Q: The target is a DNA-binding response regulator from Bacillaceae, or possibly one domain of it: MKVTSLEKEIIELIAHEVPNKEIAKILCYSQRNIEHQISKLFYKFGVQTRVGLIIATISMGLLDLSKIKKVI

The starting design is an antibody Fv, numbered sequentially along each chain: VH: QVQLQQSGPGLVKPSQTLSLTCGISGDSLTSSFSQWNWLRQSPSRGLEWLGRTRVSSDGGNDYAVSMKSRITINPDTSRNQFSLQLNSVTPEDTAVYYCARVRVSVSGGNIDATIVWGRGTLVTVSS VL: QSVLTQPPSASGTPGQRVTISCSGSSSNPDDLVFNWYQQVPGKPPKLLIYYDNNRPSGVSDRFSGSKSGTSASLAISGLQSEDEADYYCEASDLSIGISVFGGGTKLTVL

This is the structural model for those sequences.
Amino acid sequence: MKVTSLEKEIIELIAHEVPNKEIAKILCYSQRNIEHQISKLFYKFGVQTRVGLIIATISMGLLDLSKIKKVI
Amino acid sequence: QVQLQQSGPGLVKPSQTLSLTCGISGDSLTSSFSQWNWLRQSPSRGLEWLGRTRVSSDGGNDYAVSMKSRITINPDTSRNQFSLQLNSVTPEDTAVYYCARVRVSVSGGNIDATIVWGRGTLVTVSS
Amino acid sequence: QSVLTQPPSASGTPGQRVTISCSGSSSNPDDLVFNWYQQVPGKPPKLLIYYDNNRPSGVSDRFSGSKSGTSASLAISGLQSEDEADYYCEASDLSIGISVFGGGTKLTVL
């Protein structure tokens, strides 16, 4: 499965628990655009939630778990 | 260490196209959480944001409303540089032009913003 | 097309607190994000404040920013002679993806 550079950035920010409003500021997009992109990611990965998206992207090797300090 | 190296002619005739290039060393044009900007500064108009490129395969460019009809910003990932073209220049386009990288780092729950500037290029528009 | 208005000059004495205003307009104030820059002669601008009220690493906590509606304010406490510089506000309108700079404020330390 291929993801765009924007999609990779959004996934990484979600993994750091960044809220959608702050993701929008960081990436210089409207919150509406970011929410639209996240909905498309949910559809693309067959998931329903941000947690589901992160689990799927880790499972596919698209997200480096070692960069996320929330792992207990 | 990240550095932005600007190049391009310092003198441009009215009605011609201003072309500048910003080369990147110590970083990649495709690095995450980075936005690549052109700005300019003149005594009469102050500091002006001209536009940005995000360099993604699906990314668009954003341009200042006043410049939208005349400006193009082009990323070149193979040369690790990005350029500015400003068409139909007039003497009011005389300014110091800057390229800049705006980056936000996100690590361990910490968010920090940095800007790296080029040294600036004085472009004079005169016959 | 938004215009950002700053006072052209400001002044204070060492140790005082100085504020610099930045006034804009927008139909979507929640989509405005304000940044502040310090510029000394001969150098490019330096980022002081981003996203309304955040300081980059290495910026003194004497600098603080705030936002109210379509307006922003930069405060400098404990004014020092090296704070003498030009200060620019920038508003980014995330709904349309553009930025606009204010005209700048020349701060003189007396």
């Amino acid at each position: 499965m291929k993801v765009t550079s924007l999609e990779k950035e959004i996934i990484e920010l979600i993994a750091h628990e960044v809220p959608n409003k702050e993701i929008a500021k960081i990436l210089c997009y409207s919150q509406r655009n970011i929410e639209h992109q996240i909905s498309k990611l949910f559809y693309k990965f067959g998931v329903q939630t941000r947690v589901g998206l992160i689990i799927a992207t880790i499972s596919m090797g698209l997200l480096d778990l070692s960069k996320i300090k929330k792992v207990i | 260490q990240v550095q932005l190296q600007q190049s391009g002619p310092g003198l441009v005739k009215p009605s011609q196209t201003l072309s500048l290039t910003c080369g990147i060393s110590g970083d990649s044009l495709t690095s995450s959480f980075s936005q690549w900007n052109w700005l300019r500064q003149s005594p009469s108009r102050g500091l002006e944001w001209l536009g940005r490129t995000r360099v993604s395969s699906d990314g668009g460019n954003d341009y200042a409303v006043s410049m939208k009809s005349r400006i193009t910003i082009n990323p070149d990932t193979s040369r690790n540089q990005f350029s500015l073209q400003l068409n139909s220049v007039t003497p009011e386009d005389t300014a110091v032009y800057y390229c800049a990288r705006v980056r936000v780092s996100v690590s361990g729950g910490n968010i920090d913003a940095t800007i790296v500037w080029g040294r600036g290029t004085l472009v004079t528009v005169s016959s | 097309q938004s215009v950002l208005t700053q006072p052209p000059s400001a002044s204070g004495t060492p140790g005082q607190r100085v504020t610099i205003s930045c006034s804009g307009s927008s139909s979507n104030p929640d989509d405005l994000v304000f940044n502040w820059y310090q510029q000394v002669p001969g150098k490019p601008p330096k980022l002081l404040i981003y996203y309304d009220n955040n300081r980059p690493s290495g910026v003194s906590d004497r600098f603080s920013g705030s936002k109210s509606g379509t307006s922003a304010s930069l405060a400098i406490s404990g004014l020092q002679s090296e704070d003498e510089a030009d200060y620019y506000c920038e508003a980014s309108d995330l709904s349309i993806g553009i930025s606009v700079f204010g005209g700048g404020t020349k701060l003189t330390v007396l």

How does it sit on the target?

A: Every structure and binding change here is computed, not measured. Heavy-chain F33 lies against target E9, E12, L13 and L27, all in helices. In CDR-H3, V104 meets target I26 and V106 meets target L13 and H16. Heavy-chain Q35 hydrogen-bonds to the target backbone at I26, heavy-chain R54 does so at L27 and C28, and heavy-chain D58 bonds to target T4. Light-chain V33, Y51 and L94 gather around target K25, and L94 also pairs its backbone with that of target S30.

Q: What does light-chain G97R do?

A: G97, in CDR-L3, has no lasting contact with the target. The swap is predicted to boost binding, and it is carried forward. The arginine rests against target Y29 and hydrogen-bonds to it, while heavy-chain R54 loses contact with that tyrosine and its bond to target C28. A long side chain probably helps by reaching a target loop that glycine cannot.

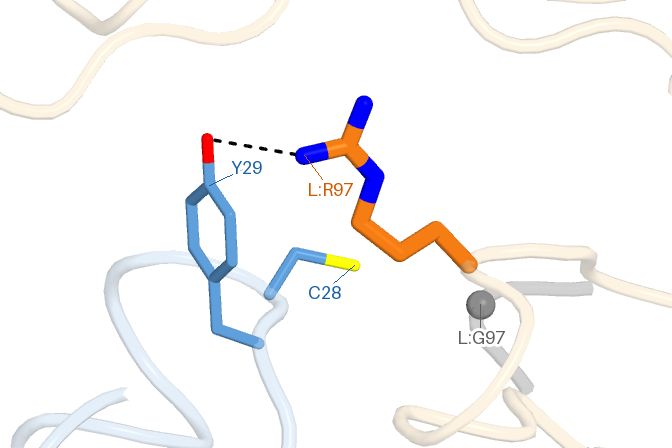
Light-chain G97R is shown with target C28 and Y29, with the old residue in gray, the new one in orange and the target in blue. The close-ups each come from a single predicted structure, whose polar contacts are dashed; a bond that most other predictions lack is treated as absent in the text.

Q: And adding heavy-chain A113K?

A: A113 sits in CDR-H3 without steadily touching the target. This mutant is also predicted to boost binding and becomes the best design so far. The lysine makes no steady contact either. Elsewhere, heavy-chain R52 settles against target C28, heavy-chain R54 recovers its lost contacts, and heavy-chain Q35 gives up its bond to target I26. The benefit may be indirect, through the way the loops sit.

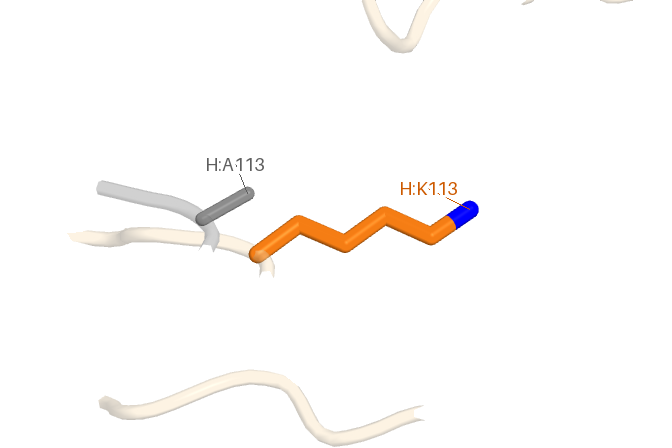
Heavy-chain A113K is shown, with no target residue near enough to draw.

Q: What about heavy-chain F33L?

A: F33, in CDR-H1, covers target E9, E12, L13 and L27, and its backbone bonds to E9. Predicted binding is about the same, so phenylalanine stays. Leucine holds all of those contacts except L27. Heavy-chain S32 and Q35 gain bonds to target E12 and I26 respectively, while heavy-chain S56 loses one to target S5. Another hydrophobic side chain seems able to do most of the ring's work.

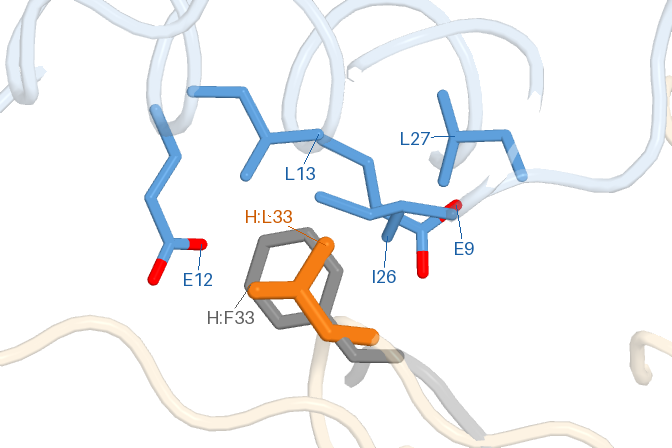
Heavy-chain F33L is shown with target E9, E12, L13, I26 and L27.

Q: How does heavy-chain G109E + light-chain Y51S + light-chain L94P fare?

A: G109, in CDR-H3, grazes target H16. Y51, in CDR-L2, lies on target K25 and I26, and L94, in CDR-L3, contacts target K25, C28, Y29 and S30. Together the swaps are predicted to diminish binding, and they are dropped. Glutamate still only brushes H16 and proline preserves the leucine's contacts, but serine falls short of the target. Losing the tyrosine's packing is a plausible cause, though this mutant does not isolate it.

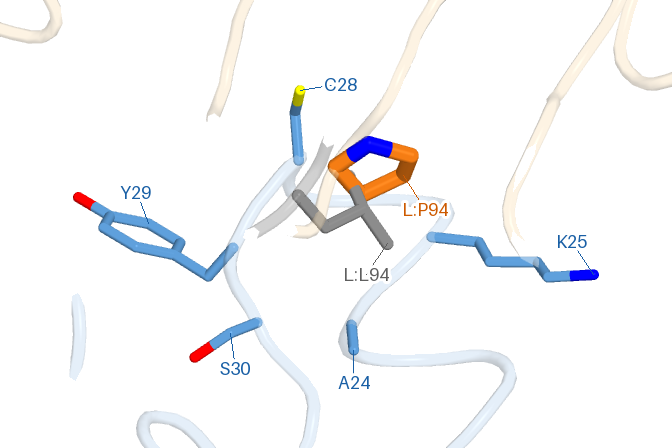
Light-chain L94P is shown with target A24, K25, C28, Y29 and S30.

Q: What happens with light-chain P56A?

A: P56 belongs to CDR-L2 and has no regular partner on the target. The swap leaves predicted binding essentially unchanged and is not kept. Alanine finds no partner either, which suggests the position matters little to the interface.

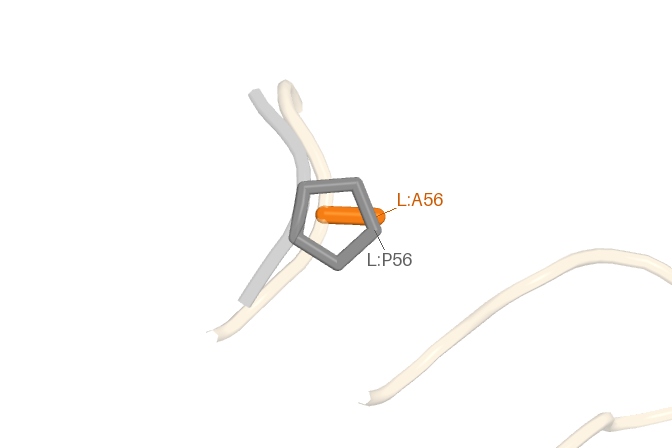
Light-chain P56A is shown, with no target residue within drawing range.

Q: And light-chain D52W, in the same loop?

A: D52 makes no stable contact with the target. Tryptophan here is predicted to diminish binding, so aspartate remains. The ring does reach target K25, but heavy-chain S56 loses its backbone bond to target S5. The added bulk may nudge the whole pose, costing more than the new contact returns.

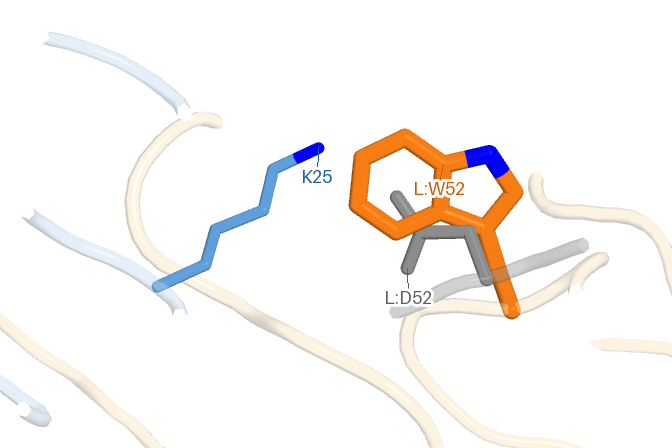
Light-chain D52W is shown beside target K25.

Q: What comes of heavy-chain R52S + heavy-chain S56E + light-chain D31G?

A: In CDR-H2, R52 leans on target C28 and the backbone of S56 bonds to target S5. D31, in CDR-L1, skims target S30. This mutant is predicted to diminish binding sharply and is set aside. The new serine and glycine are out of contact, while glutamate retains the bond to S5 and packs against it. Light-chain R97 gains a bond to the target C28 backbone, whereas heavy-chain R54 loses its own bond there and its contact with target Y29. Disturbing R54 may contribute, but no single swap can be blamed.

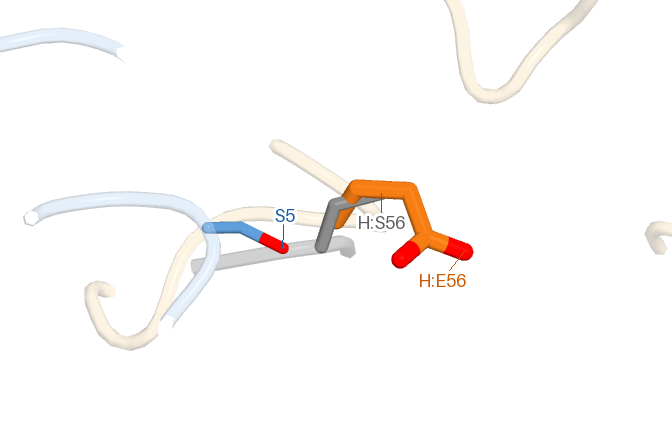
Heavy-chain S56E is shown beside target S5.

Q: How about light-chain Y51R?

A: The tyrosine lies across target K25 and I26. With arginine, predicted binding holds roughly level, and the best design so far stands. Arginine covers the same residues. Heavy-chain R54 gains a bond to target Y29, while heavy-chain R52 leaves target C28 and heavy-chain S56 loses its bond to target S5. Taken with the earlier serine, this suggests that reach matters more here than an aromatic ring.

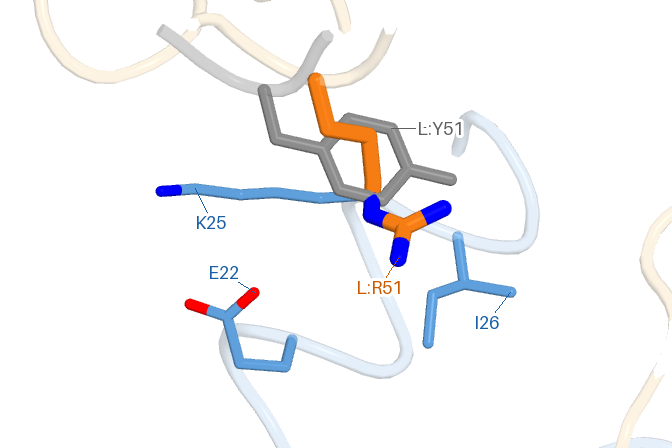
Light-chain Y51R is shown with target E22, K25 and I26.

Q: What does heavy-chain F33P do?

A: F33 has its ring on target E9, E12, L13 and L27 and its backbone bonded to E9. Proline is predicted to diminish binding and is not adopted. It makes only glancing contact with E9 and L27, and the bond disappears. Heavy-chain I111 also leaves target I26, although heavy-chain Q35 and V106 pick up target I26 and V18 respectively. Proline lacks a backbone NH and has little reach, which probably explains why it cannot stand in as leucine does.

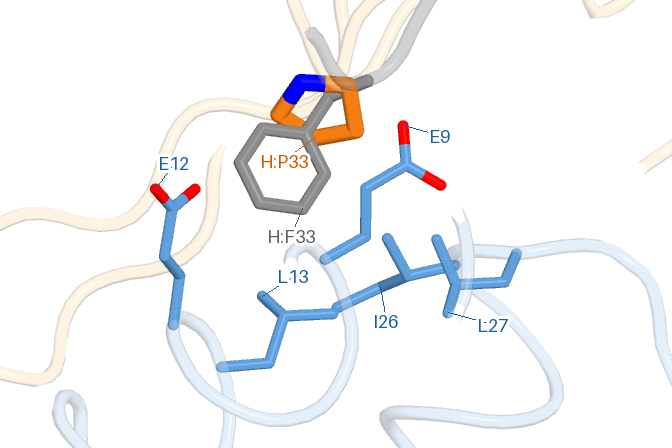
Heavy-chain F33P is shown with target E9, E12, L13, I26 and L27.

Q: What about V55L + S56E + G59W, all heavy-chain swaps?

A: Of these CDR-H2 residues, only S56 engages the target, through its backbone bond to S5. The combination is predicted to boost binding, making it the best design so far. Leucine packs against target S5. Glutamate pairs its backbone with those of target S5 and L6, rests on L6 and hydrogen-bonds to target Y29. Neighboring heavy-chain S57 now meets target T4, while the tryptophan has no steady contact. A closer fit at the start of the target helix probably helps, but the credit belongs to the set, especially as S56E also appears in a mutant that fares much worse.

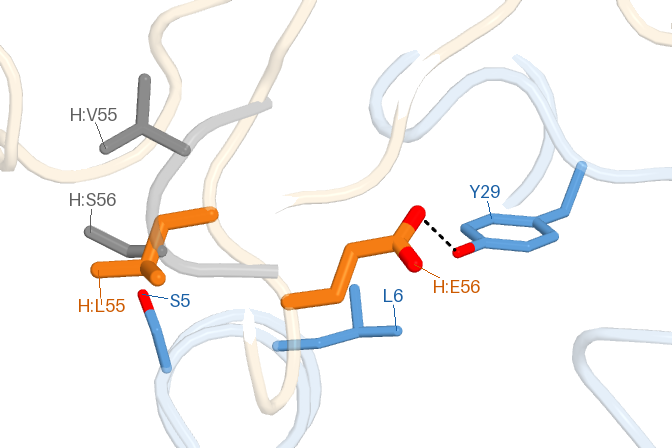
Heavy-chain S56E and V55L are shown with target S5, L6 and Y29, with the old binder laid onto the new pose.

Q: On that design, what does heavy-chain F33L + heavy-chain D58G + light-chain R97Q do?

A: F33 still covers target E9, E12, L13 and L27, D58 in CDR-H2 now has no firm contact, and R97 rests on target Y29. These swaps are predicted to diminish binding, so none is kept. Leucine retains E9 and L13, glycine stays clear, and glutamine still meets Y29. Heavy-chain S32 gains a bond to target E12, but heavy-chain E56 stops packing against target L6. Small packing losses may add up, though the swaps cannot be separated.

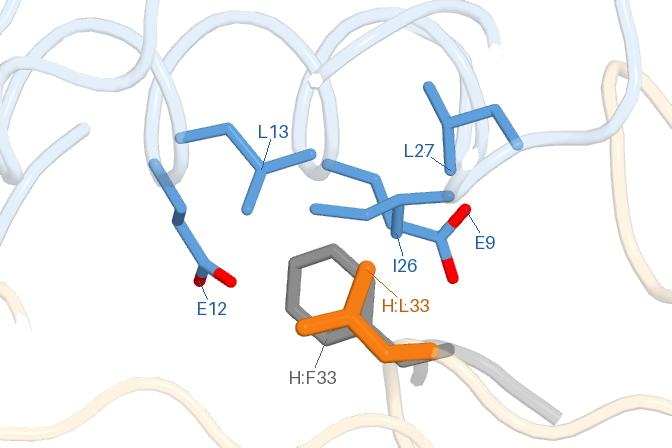
Heavy-chain F33L is shown among target E9, E12, L13, I26 and L27.

Q: And light-chain D52N?

A: In the best design so far, D52 just brushes target K25. Predicted binding hardly moves, and aspartate stays. Asparagine has no lasting contact, so the negative charge near that lysine appears to contribute little. Unlike tryptophan, it adds no bulk to accommodate.

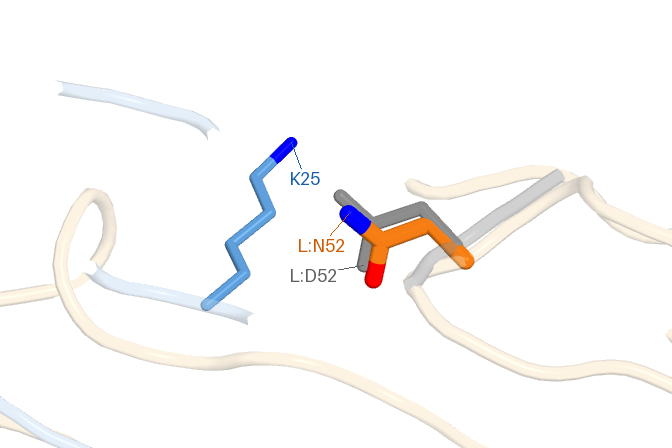
Light-chain D52N is shown beside target K25.

Q: How does light-chain L94Q fare?

A: L94 touches target K25, C28 and Y29 and pairs its backbone with that of target S30. The prediction is for similar binding, so the swap is not carried forward. Glutamine loses K25 but preserves the rest. The backbone pairing, which also survives proline, may matter more than the particular side chain.

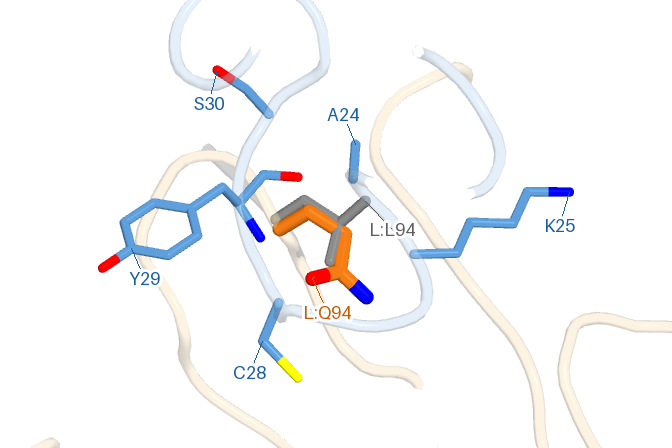
Light-chain L94Q is shown with target A24, K25, C28, Y29 and S30.

Q: What happens with light-chain R97K?

A: R97 lies against target Y29, by now without a hydrogen bond. Lysine is predicted to leave binding about where it is, and arginine remains. It meets the same tyrosine, consistent with either long side chain supplying a surface for the ring.

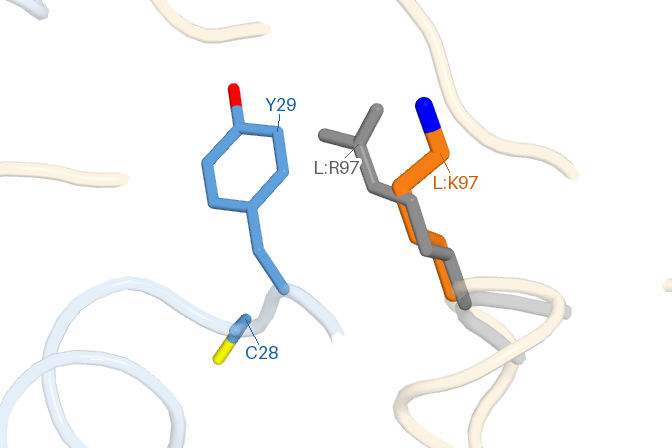
Light-chain R97K is shown with target C28 and Y29.

Q: And heavy-chain R54P?

A: R54, in CDR-H2, bonds to the backbone of target L27 and lies against target Y29. This swap is predicted to diminish binding greatly and is discarded. Proline makes neither contact. Heavy-chain L55 also comes off target S5, and heavy-chain E56 loses its backbone bonds to target S5 and L6. Arginine is well suited to an exposed carbonyl at a helix end, and proline probably both removes that anchor and reshapes the loop.

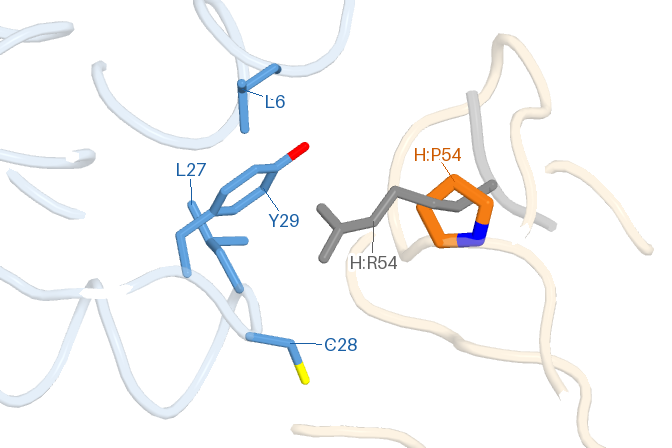
Heavy-chain R54P is shown with target L6, L27, C28 and Y29.

Q: What about the heavy-chain mutant F33R + R52F + R54N?

A: F33 covers target E9, E12, L13 and L27, R52 touches target C28, and R54 holds target L27 and Y29. The mutant is predicted to diminish binding severely, and the best design so far is retained. Its placement on the target is too uncertain for new contacts to be described. Changing the hydrophobic contact and the arginine anchor together may remove too much support, but each swap's share is unknown.

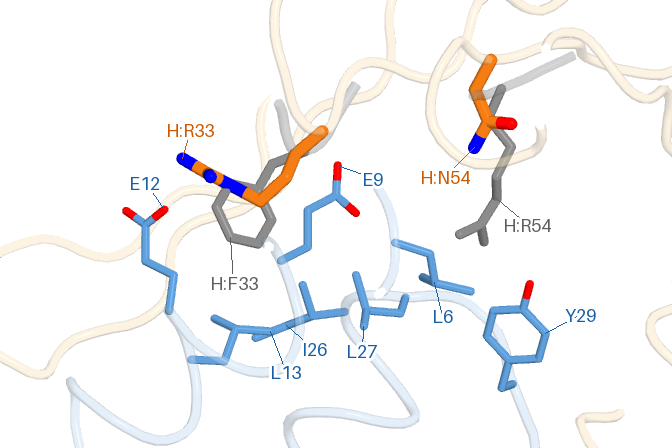
Heavy-chain F33R and R54N are laid onto the earlier design's pose, with target L6, E9, E12, L13, I26, L27 and Y29.

Q: What does heavy-chain R52G do by itself?

A: R52 rests against target C28. Predicted binding is much the same, so arginine stays. Glycine gives up that contact, while heavy-chain R54 adds packing against target L27. R52 therefore seems dispensable in this design, which cautions against blaming its replacement for the earlier combined losses.

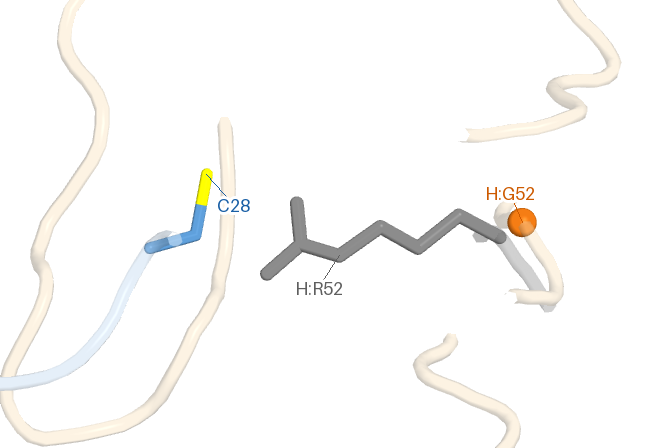
Heavy-chain R52G is shown beside target C28.

Q: Which design is best overall?

A: It carries light-chain G97R and the heavy-chain swaps V55L + S56E + G59W + A113K. Together they are predicted to boost binding greatly over the start, with a confidently modelled interface. Its sequences are: VH: QVQLQQSGPGLVKPSQTLSLTCGISGDSLTSSFSQWNWLRQSPSRGLEWLGRTRLESDWGNDYAVSMKSRITINPDTSRNQFSLQLNSVTPEDTAVYYCARVRVSVSGGNIDKTIVWGRGTLVTVSS VL: QSVLTQPPSASGTPGQRVTISCSGSSSNPDDLVFNWYQQVPGKPPKLLIYYDNNRPSGVSDRFSGSKSGTSASLAISGLQSEDEADYYCEASDLSIRISVFGGGTKLTVL

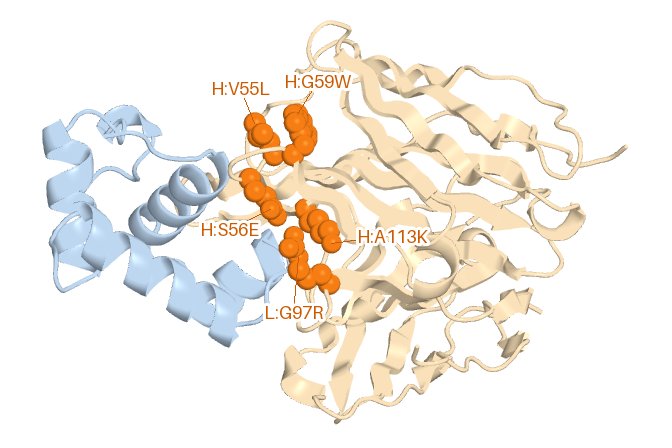
The whole final complex is shown with the target in pale blue, the binder in pale orange and the side chains that differ from the start as orange spheres.

Q: What does this target want from a binder?

A: The predictions favor a sizeable hydrophobic residue at heavy-chain 33, phenylalanine or on its own leucine, lying by target L13 with its backbone free to bond to target E9. They favor arginine at heavy-chain 54 against target L27 and Y29. They also favor heavy-chain L55, E56 and W59 as a set, with that loop running along target T4 to L6. Heavy-chain V104, V106 and I111 supply nonpolar contact with target L13, H16, V18 and I26, though no swap tests them, and lysine at heavy-chain 113 appears to help indirectly.

Long side chains suit light-chain 51, where tyrosine or arginine covers target K25 and I26, and light-chain 97, where arginine or lysine meets target Y29. Light-chain 94 accepts leucine or glutamine, with its backbone paired to target S30. The predictions argue against proline at heavy-chain 33 or 54, against a bulky ring at light-chain 52 and, less certainly, against a short side chain at light-chain 51.